# Tuning a minibinder against a Streptomyces FhaA domain-containing protein

The starting design is a 90-residue helical minibinder aimed at an FhaA domain-containing protein from Streptomyces, possibly a single domain of it. All structures and binding effects here are calculated, and only experiments could confirm them.

Target: MAILLRQCDNNTLIVGRQRIVVPNAYVVDVFPAIHQQLLASNPPVAPALANEVRRHAAEQGYIFAGPVAVDLHPALSDMTVGFRIHSRISPAGGCPSA

Starting design: NSSSSSSAASPAASLLIALIIALIEIMVENFAGNPEFNEEIMDEFMEEMEENAIEQADEEEIEEEDLEELIRRLRLLRRYMREKIKKKKQ

The two are predicted to dock like this:
């Protein structure tokens, strides 16, 4: 089985018959004050964002290589803006501690 | 040859945009619950969030058409939230 890598410039893989694999692991870096506010949110923000990822992918017919996870992190570096979102395709669920 | 193949948004970009919109909406709703949060403060916050979203979209090299869609959605959200705050003041 050959994997076609024609359009992998945006973390997208086309596998088989138009099965589009999209990122399933997300880290949202937020300015510390905003991070505190989101942690106090009801309902919890991280699960809500994960549900949005799942819903959008289902609507578009995208597939995931592993379980969907969204983590909120306080930015420790010099960020001039309020947030930054990072994404990866993580087949193992992105859980190795090594 | 010619680069005239259909230039549709990448699926990864589509997800990123959806997530950005959802995040900003949640943040604004948290602020809207604060009685000290007024239209002026909301406008300043939304301007910062729009700039942040545009900067990230630019770093991801999202196509201009998708960037315009992101901006359009953010402007609609800002208008919606402004009306929500105005209704609350009455």
């Amino acid at each position: 089985m050959a994997i076609l890598l024609r359009q992998c410039d945006n973390n997208t893989l086309i596998v088989g018959r138009q099965r589009i694999v999209v990122p399933n692991a997300y880290v949202v870096d937020v300015f510390p004050a905003i991070h505190q506010q989101l942690l106090a949110s009801n309902p919890p923000v991280a699960p809500a964002l994960a549900n949005e990822v799942r819903r959008h992918a289902a609507e578009q017919g995208y597939i995931f290589a592993g379980p969907v996870a969204v983590d909120l992190h306080p930015a420790l570096s010099d960020m001039t803006v309020g947030f930054r979102i990072h994404s990866r395709i993580s087949p193992a669920g992105g859980c190795p501690s090594a | 040859n010619s680069s005239s193949s259909s230039s549709a948004a990448s699926p990864a970009a589509s997800l990123l945009i959806a997530l950005i919109i959802a995040l900003i909406e949640i943040m604004v709703e948290n602020f809207a619950g604060n009685p000290e949060f007024n239209e002026e403060i909301m406008d300043e916050f939304m301007e910062e969030m729009e700039e942040n979203a545009i900067e990230q979209a630019d770093e991801e090299e999202i196509e201009e058409e998708d960037l315009e869609e992101l901006i359009r959605r953010l402007r609609l959200l800002r208008r919606y939230m402004r009306e929500k705050i105005k209704k609350k003041k009455q």

The binder's first helix lies along a largely hydrophobic target surface, running from Tyr62 and His56 past Val53 and Leu49 to Leu38. Its second helix meets target residues Val81 to Ile85, forming hydrogen bonds to their backbone.

Each round makes several substitutions in the best design so far and is compared with it. Substitutions are always in the binder, and the residues they contact are always the target's.

## Round 1

Binder Ser7 and Asn34 have no steady contacts, while Asn52 and Gln56 hydrogen-bond to the target backbone between Gly82 and Ile85. What do S7R, N34L, N52S and Q56N do?

Prediction: Binding is improved, and all four carry forward. Ser52 keeps the Gly82 bond, Asn56 bonds to both Phe83 and Ile85, and Leu34 grazes Gln37. Shorter polar side chains may suit this exposed backbone, though no substitution is tested alone.

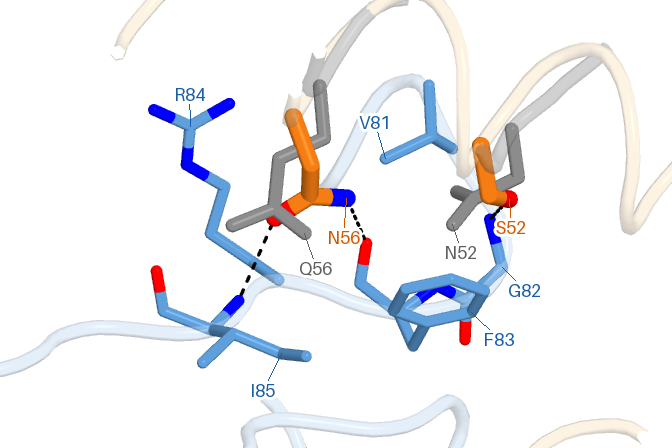
N52S and Q56N beside target Val81 to Ile85, with old side chains gray, new ones orange and target residues blue. In every panel, a dashed line is a polar contact in that particular model; the text counts only contacts that most of the models share.

## Round 2

Binder Leu23 touches Leu49 and Phe83, Ile24 touches Phe83, and Leu34 grazes Gln37. How do L23I, I24L and L34E fare?

Prediction: The variant is inferior by the score. Ile23 adds Val28 and Ile85, but binder Leu19 loses Val53 and binder Asn30 loses its hydrogen bond to Ser41. Branching near the backbone at 23 may unsettle the helix's fit.

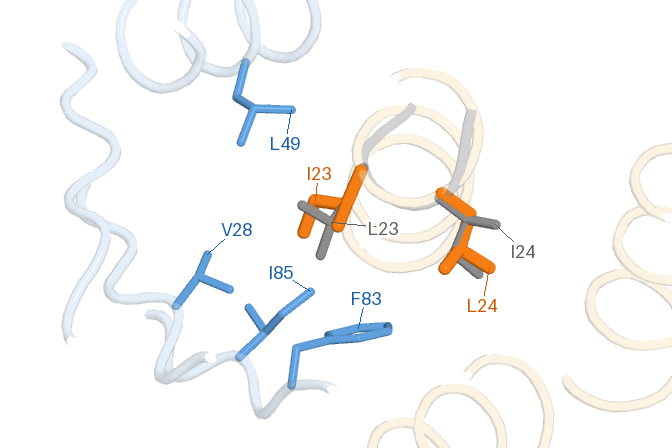
L23I and I24L with target Val28, Leu49, Phe83 and Ile85.

## Round 3

Binder Ile20 rests on Phe83, while Ala32 and Arg73 make no lasting contact. What follows from I20M, A32L and R73D?

Prediction: Binding is essentially unchanged, and nothing is kept. Flexible, nonpolar Met20 still covers Phe83, and the other two stay off the target.

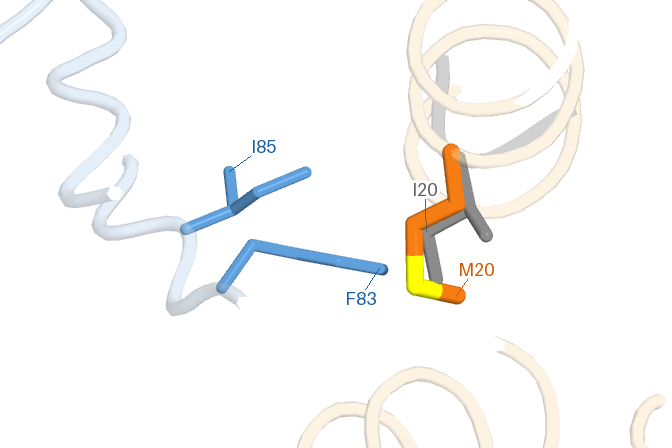
I20M with target Phe83 and Ile85.

## Round 4

Besides Ile20 on Phe83, the binder has Glu55 against Val81 and Glu51 just brushing it. What about I20F, E51A and E55Q?

Prediction: The calculation disfavors them. Phe20 reaches Ile85 as well as Phe83, and both Val81 contacts persist, so the contacts leave the loss unexplained.

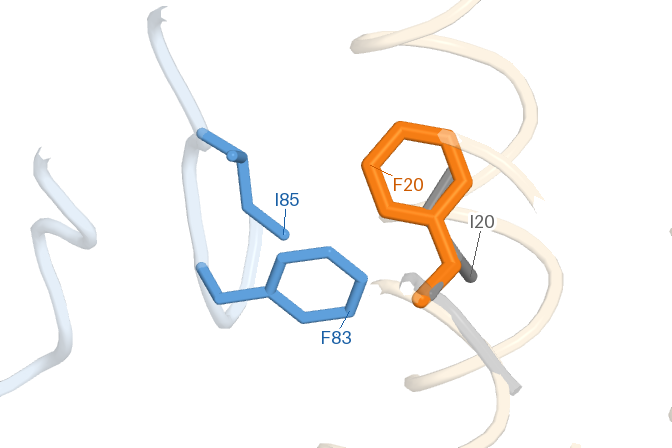
I20F with target Phe83 and Ile85.

## Round 5

Binder Ile20 touches Phe83 and Asn30 bonds to Ser41. Phe45 grazes Ile34, and Glu48 grazes Val81 and Gly82. How do I20E, N30S, F45V and E48I compare?

Prediction: Binding is reduced. Ser30 switches to Gln37, Val45 loses contact and Ile48 meets Val81. Glu20 puts a charge against the Phe83 ring, a plausible cost.

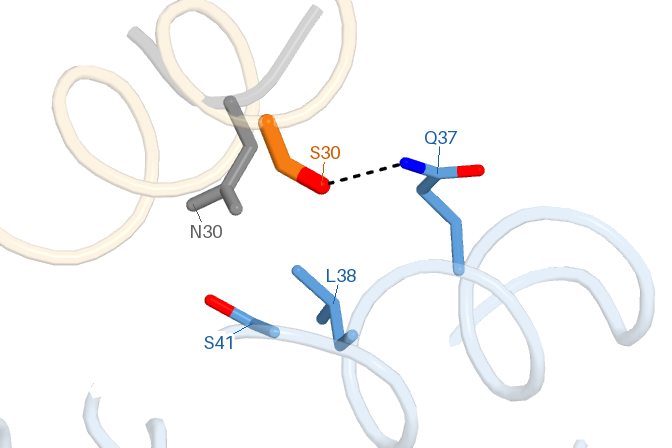
N30S with target Gln37, Leu38 and Ser41.

## Round 6

Binder Ser10 brushes Asp9, Leu15 sits among Val22, Val53, His56 and Tyr62, and Asn56 bonds to Phe83 and Ile85. What happens with S10M, L15I and N56S?

Prediction: The score hardly moves, so the best design so far stands. Ile15 keeps the same neighbors, Met10 meets Cys8 and Asp9, and Ser56 retains only the Ile85 bond. Small gains and losses may cancel.

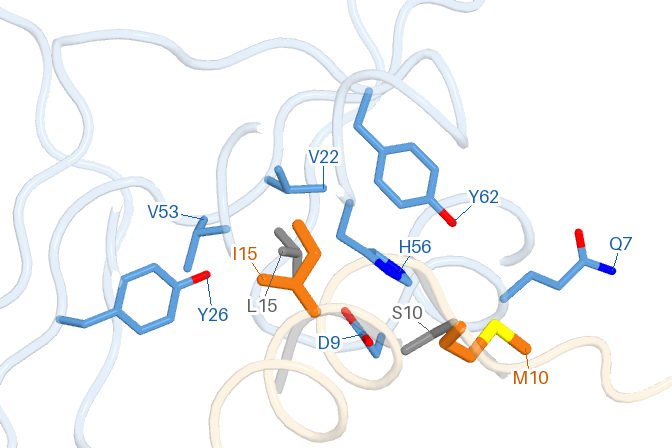
L15I and S10M with target Asp9, Val22, Val53, His56 and Tyr62.

## Round 7

Binder Leu15 occupies the pocket by Val53, Ala22 faces Glu52, and Asn56 bonds to the Phe83 strand. What do L15Y, A22W and N56F bring?

Prediction: The variant is far less likely to bind, by the model, which cannot place it reliably. Three large rings probably crowd the interface, and phenylalanine cannot make asparagine's side-chain hydrogen bonds.

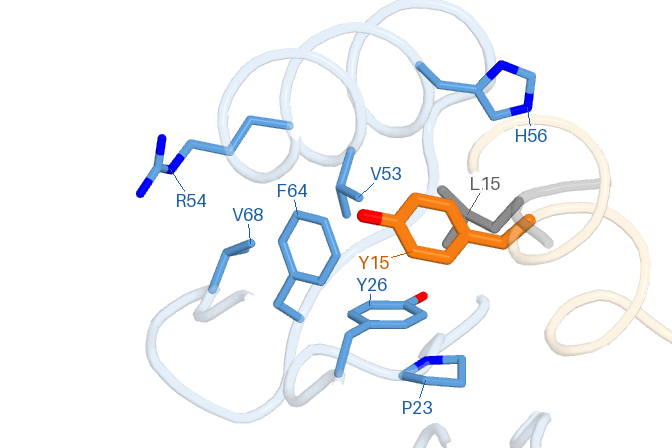
L15Y, laid onto the earlier pose, with target Tyr26, Val53, His56 and Phe64.

## Round 8

Binder Pro11 touches Thr12, Ile20 and Tyr62, Asn30 bonds to Ser41, and Met49 touches Phe83. How do P11E, N30V and M49K perform?

Prediction: A large loss follows. Glu11 retains only Tyr62, and Val30 gives up the Ser41 bond. Lys49 bonds to the Phe83 backbone, but new charges beside two nonpolar patches probably cost more than that returns.

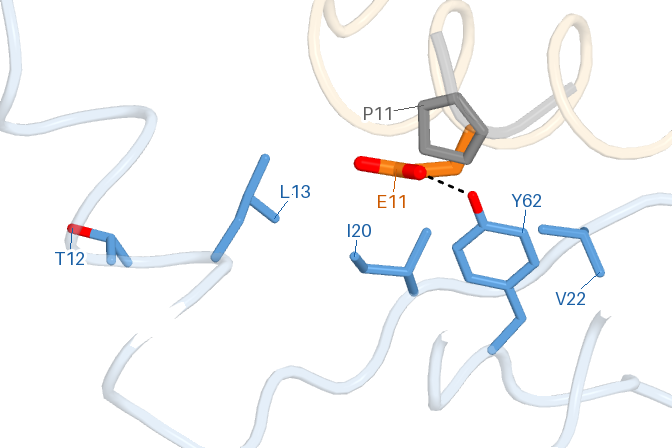
P11E with target Thr12, Ile20 and Tyr62.

## Round 9

Binder Leu15 fills its pocket by Val53, Ile26 touches Val45 and Leu49, and Glu59 pairs with Arg84. What results from L15V, I26F and E59G?

Prediction: Binding is about the same, and none is adopted. Val15 keeps its neighbors and Phe26 adds Ala48. Gly59 drops the salt bridge, which appears dispensable or compensated.

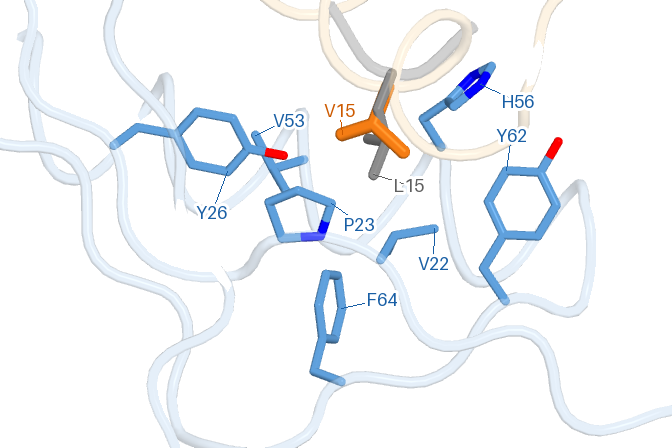
L15V with target Val22, Val53, His56 and Tyr62.

## Round 10

Binder Ala12 meets Asn11 and Thr12, Leu23 meets Leu49 and Phe83, and Glu55 meets Val81. Where do A12Y, L23M and E55I lead?

Prediction: They are disfavored by the calculation. Tyr12 trades a backbone bond to Thr12 for contacts with Pro23 and Ser87, while Met23 adds Val28. The cause is unclear, although both sets replacing binder Leu23 lose ground.

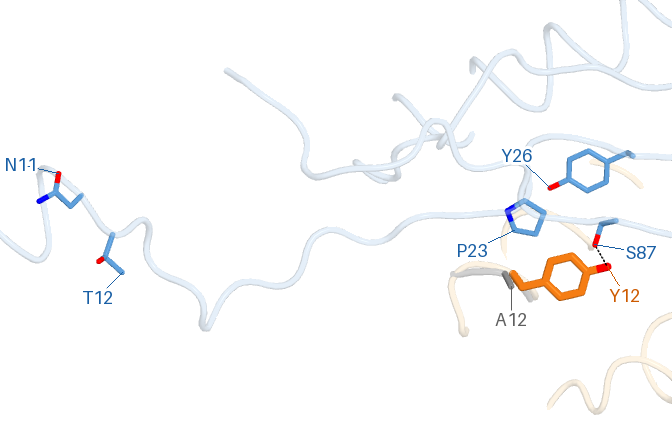
A12Y with target Asn11, Thr12, Pro23 and Ser87.

## Round 11

Binder Pro11 touches Thr12, Ile20 and Tyr62, and Leu19 sits among Tyr26, Leu49, Val53 and Ile85. Ala22 faces Glu52, and Phe31 faces Gln37. What do P11M, L19F, A22P and F31N do?

Prediction: Binding is sharply reduced, even though Phe19 adds Val28 and Val70 and Asn31 bonds to Gln37. Proline at 22 probably disrupts the helix, and the ring at 19 may overfill its site.

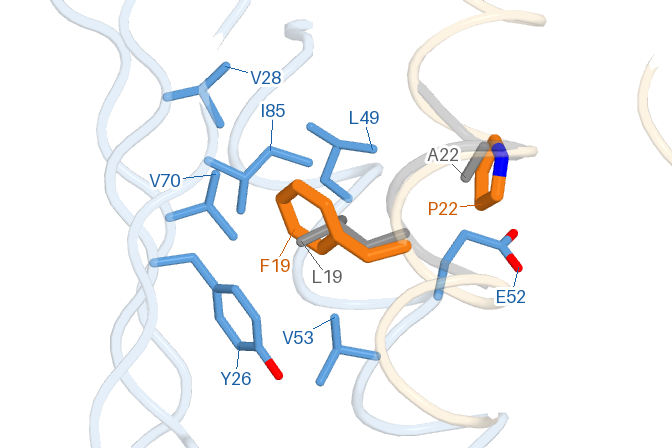
L19F and A22P with target Tyr26, Val28, Leu49, Glu52 and Val70.

## Round 12

Binder Leu15 lies by Val53, Met27 touches Leu38, and Asn56 bonds to Phe83 and Ile85. How do L15A, M27K and N56W fare?

Prediction: The variant is far inferior by the score, with no dependable binding position. Alanine probably underfills the pocket, lysine brings charge to a greasy surface, and tryptophan displaces a compact hydrogen-bonding group.

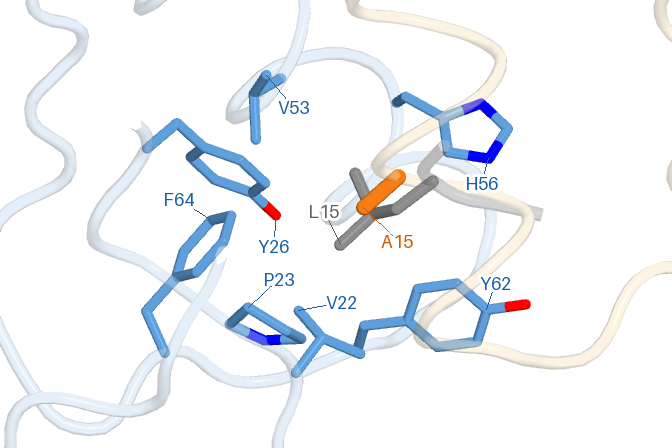
L15A with target Val22, Val53, His56 and Tyr62.

## Round 13

Binder Pro11 touches Thr12, Ile20 and Tyr62, Ile24 touches Phe83, and Glu48 grazes Val81 and Gly82. What about P11A, I24L and E48M?

Prediction: This is a gain, and all three carry forward. Ala11 keeps target Ile20 and Tyr62, Leu24 keeps Phe83, and Met48 settles against target Phe31 and Gly82. Replacing a charge with nonpolar packing may help, as may better helix formers, but the credit cannot be divided.

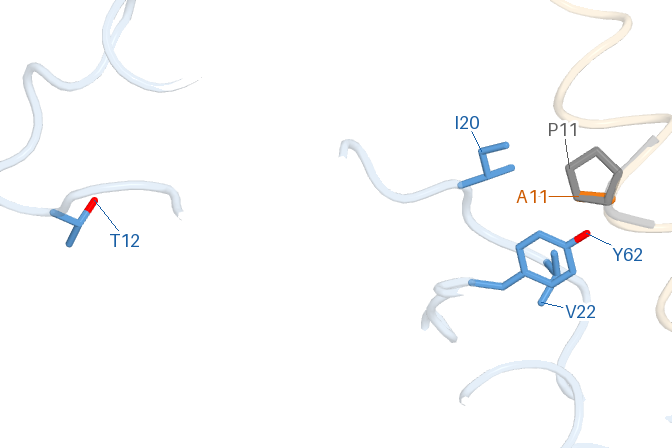
P11A with target Thr12, Ile20 and Tyr62.

## Round 14

Binder Ala12 touches Pro23, Ile26 touches Val45 and Leu49, and Asp43 has no steady partner. What comes of A12I, I26F and D43E?

Prediction: Binding is effectively unchanged, so these are set aside. Phe26 again adds Ala48, while binder Asn30 loses its Ser41 bond. Position 26 seems to have room for a ring without clear benefit.

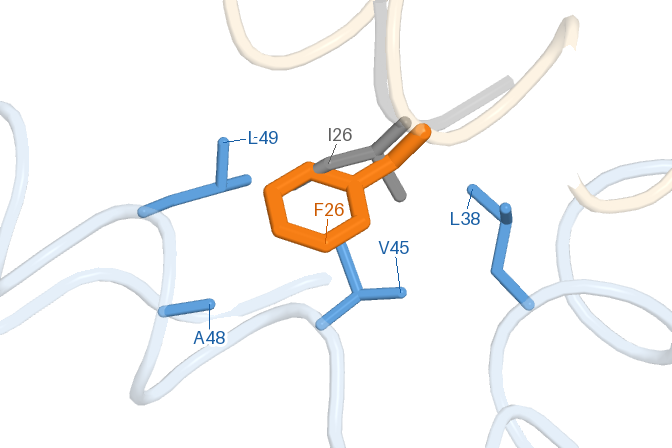
I26F with target Val45, Ala48 and Leu49.

## Round 15

Binder Leu19 sits between Leu49 and Ile85, Met27 touches Ile34 and Leu38, Leu34 touches Gln37, and Asn56 bonds to the Phe83 strand. How do L19A, M27I, L34D and N56D compare?

Prediction: The calculation strongly disfavors them. The binder shifts: Ala19 only skims Leu49 and Val53, Asp34 loses contact, and Asp56 moves to Ala2. Losing a hydrophobic anchor and a side-chain hydrogen-bond donor together could explain the slip.

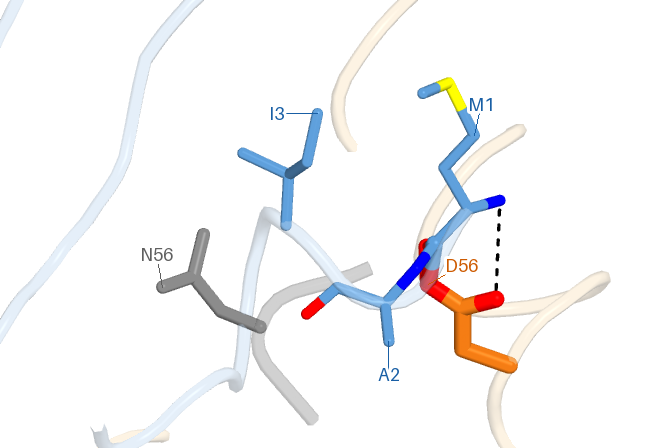
N56D, with the old binder laid onto the new pose, near target Met1, Ala2 and Ile3.

## Round 16

Binder Leu15 now touches Val22, Tyr26, Val53 and His56. Ile20 rests on Phe83, and Met48 on Phe31 and Gly82. What follows from L15R, I20L and M48Q?

Prediction: Binding is greatly reduced, and no convincing complex emerges. Forcing a long, charged arginine into a mostly nonpolar pocket is the likeliest cause.

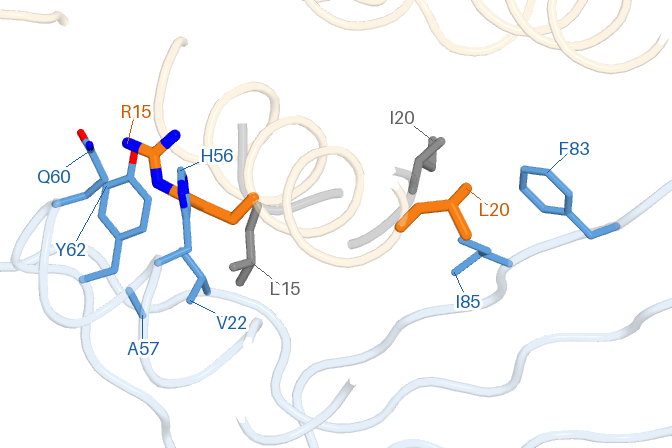
L15R and I20L, laid onto the earlier pose, with target Val22, His56, Tyr62 and Phe83.

## Round 17

Binder Leu15 and Leu19 both touch Tyr26 and Val53, Met48 touches Phe31, and Ser52 bonds to Gly82. What happens with L15E, L19Y, M48F and S52P?

Prediction: The model finds binding much less likely and cannot settle on an arrangement. Polar groups at both leucine sites probably resist burial, and proline may distort the second helix.

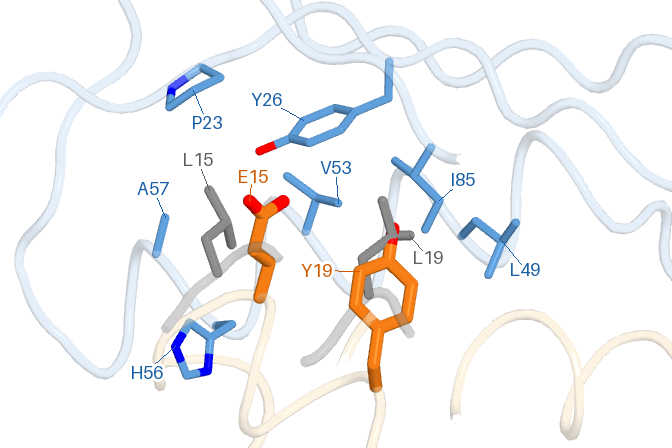
L15E and L19Y, laid onto the earlier pose, with target Tyr26, Leu49, Val53 and His56.

## Round 18

Binder Ile20 touches Phe83, Phe31 touches Ile34 and Gln37, and Met48 touches target Phe31 and Gly82. How do I20S, F31N and M48Y perform?

Prediction: The loss is large. Asn31 bonds to Gln37 but leaves Ile34, Tyr48 only brushes Val81 and Gly82, and little Ser20 remains by Phe83. Thinner hydrophobic coverage is the probable reason.

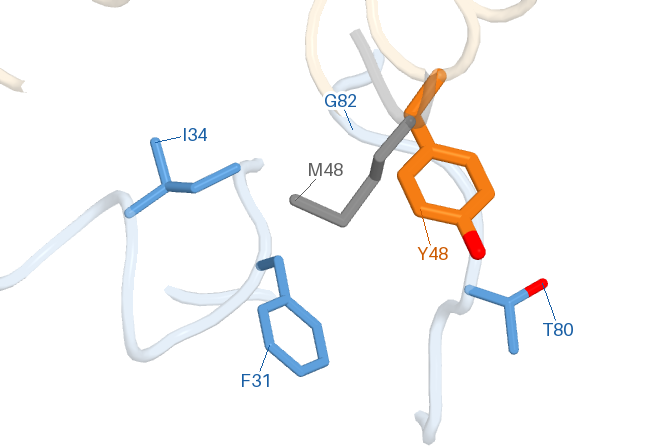
M48Y with target Phe31, Ile34 and Gly82.

## Round 19

Binder Ala18 touches His56, Leu34 touches Gln37, and Glu55 touches Val81. What do A18L, L34N and E55D do?

Prediction: The score is about level, and the best design so far stays. Leu18 adds Glu52, Asn34 loses contact and Asp55 grazes Arg84. These look like offsetting changes at the rim.

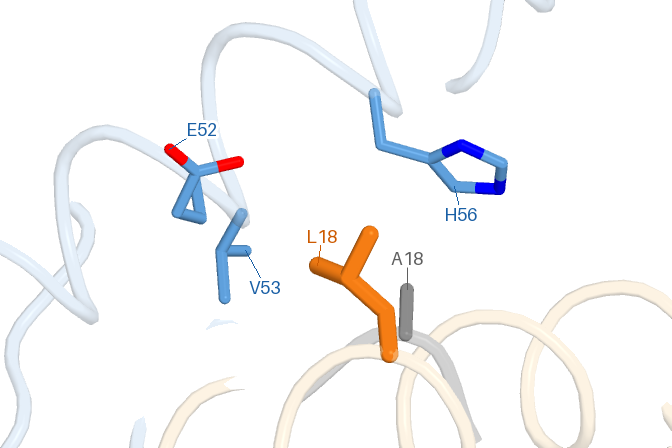
A18L with target Glu52, Val53 and His56.

## The resulting design

The best design overall comes from round 13, combining S7R, N34L, N52S and Q56N with P11A, I24L and E48M. It is superior to the start by the score, and its interface is modelled with confidence.

Final design: NSSSSSRAASAAASLLIALIIALLEIMVENFAGLPEFNEEIMDEFMEMMEESAIENADEEEIEEEDLEELIRRLRLLRRYMREKIKKKKQ

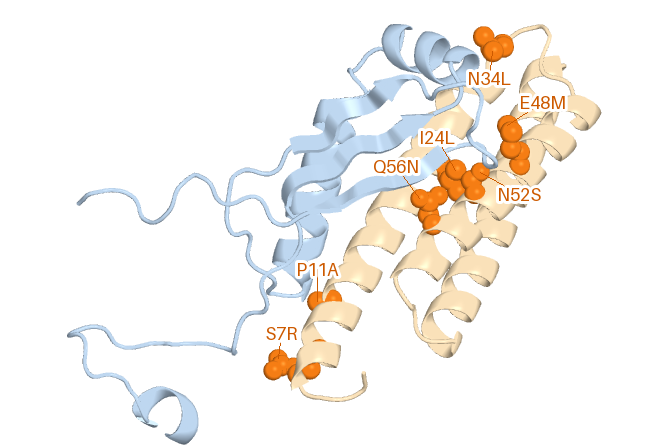
The final complex, with the target pale blue, the binder pale orange and side chains that differ from the start as orange spheres.

## What this target wants

Because substitutions come in groups, these preferences are inferences. The predictions favor a nonpolar stripe along the binder's first helix. Position 15 suits leucine, isoleucine or valine against target Val22, Val53 and His56. Leucines at 19 and 23 cover target Leu49, while Ile20 and Leu24 cover target Phe83. Binder Met27 and Phe31 extend the stripe to target Ile34.

On the second helix, the predictions favor methionines at 48 and 49 near target Phe31 and Phe83, and small polar residues at 52 and 56 that hydrogen-bond to the target backbone from Gly82 to Ile85. Binder positions 18, 26 and 59 appear more forgiving.

The calculations argue against charges in the nonpolar stripe, alanine or aromatic rings at 15 and 19, rings at 56, and prolines in mid-helix. Extra contacts alone do not ensure a predicted gain.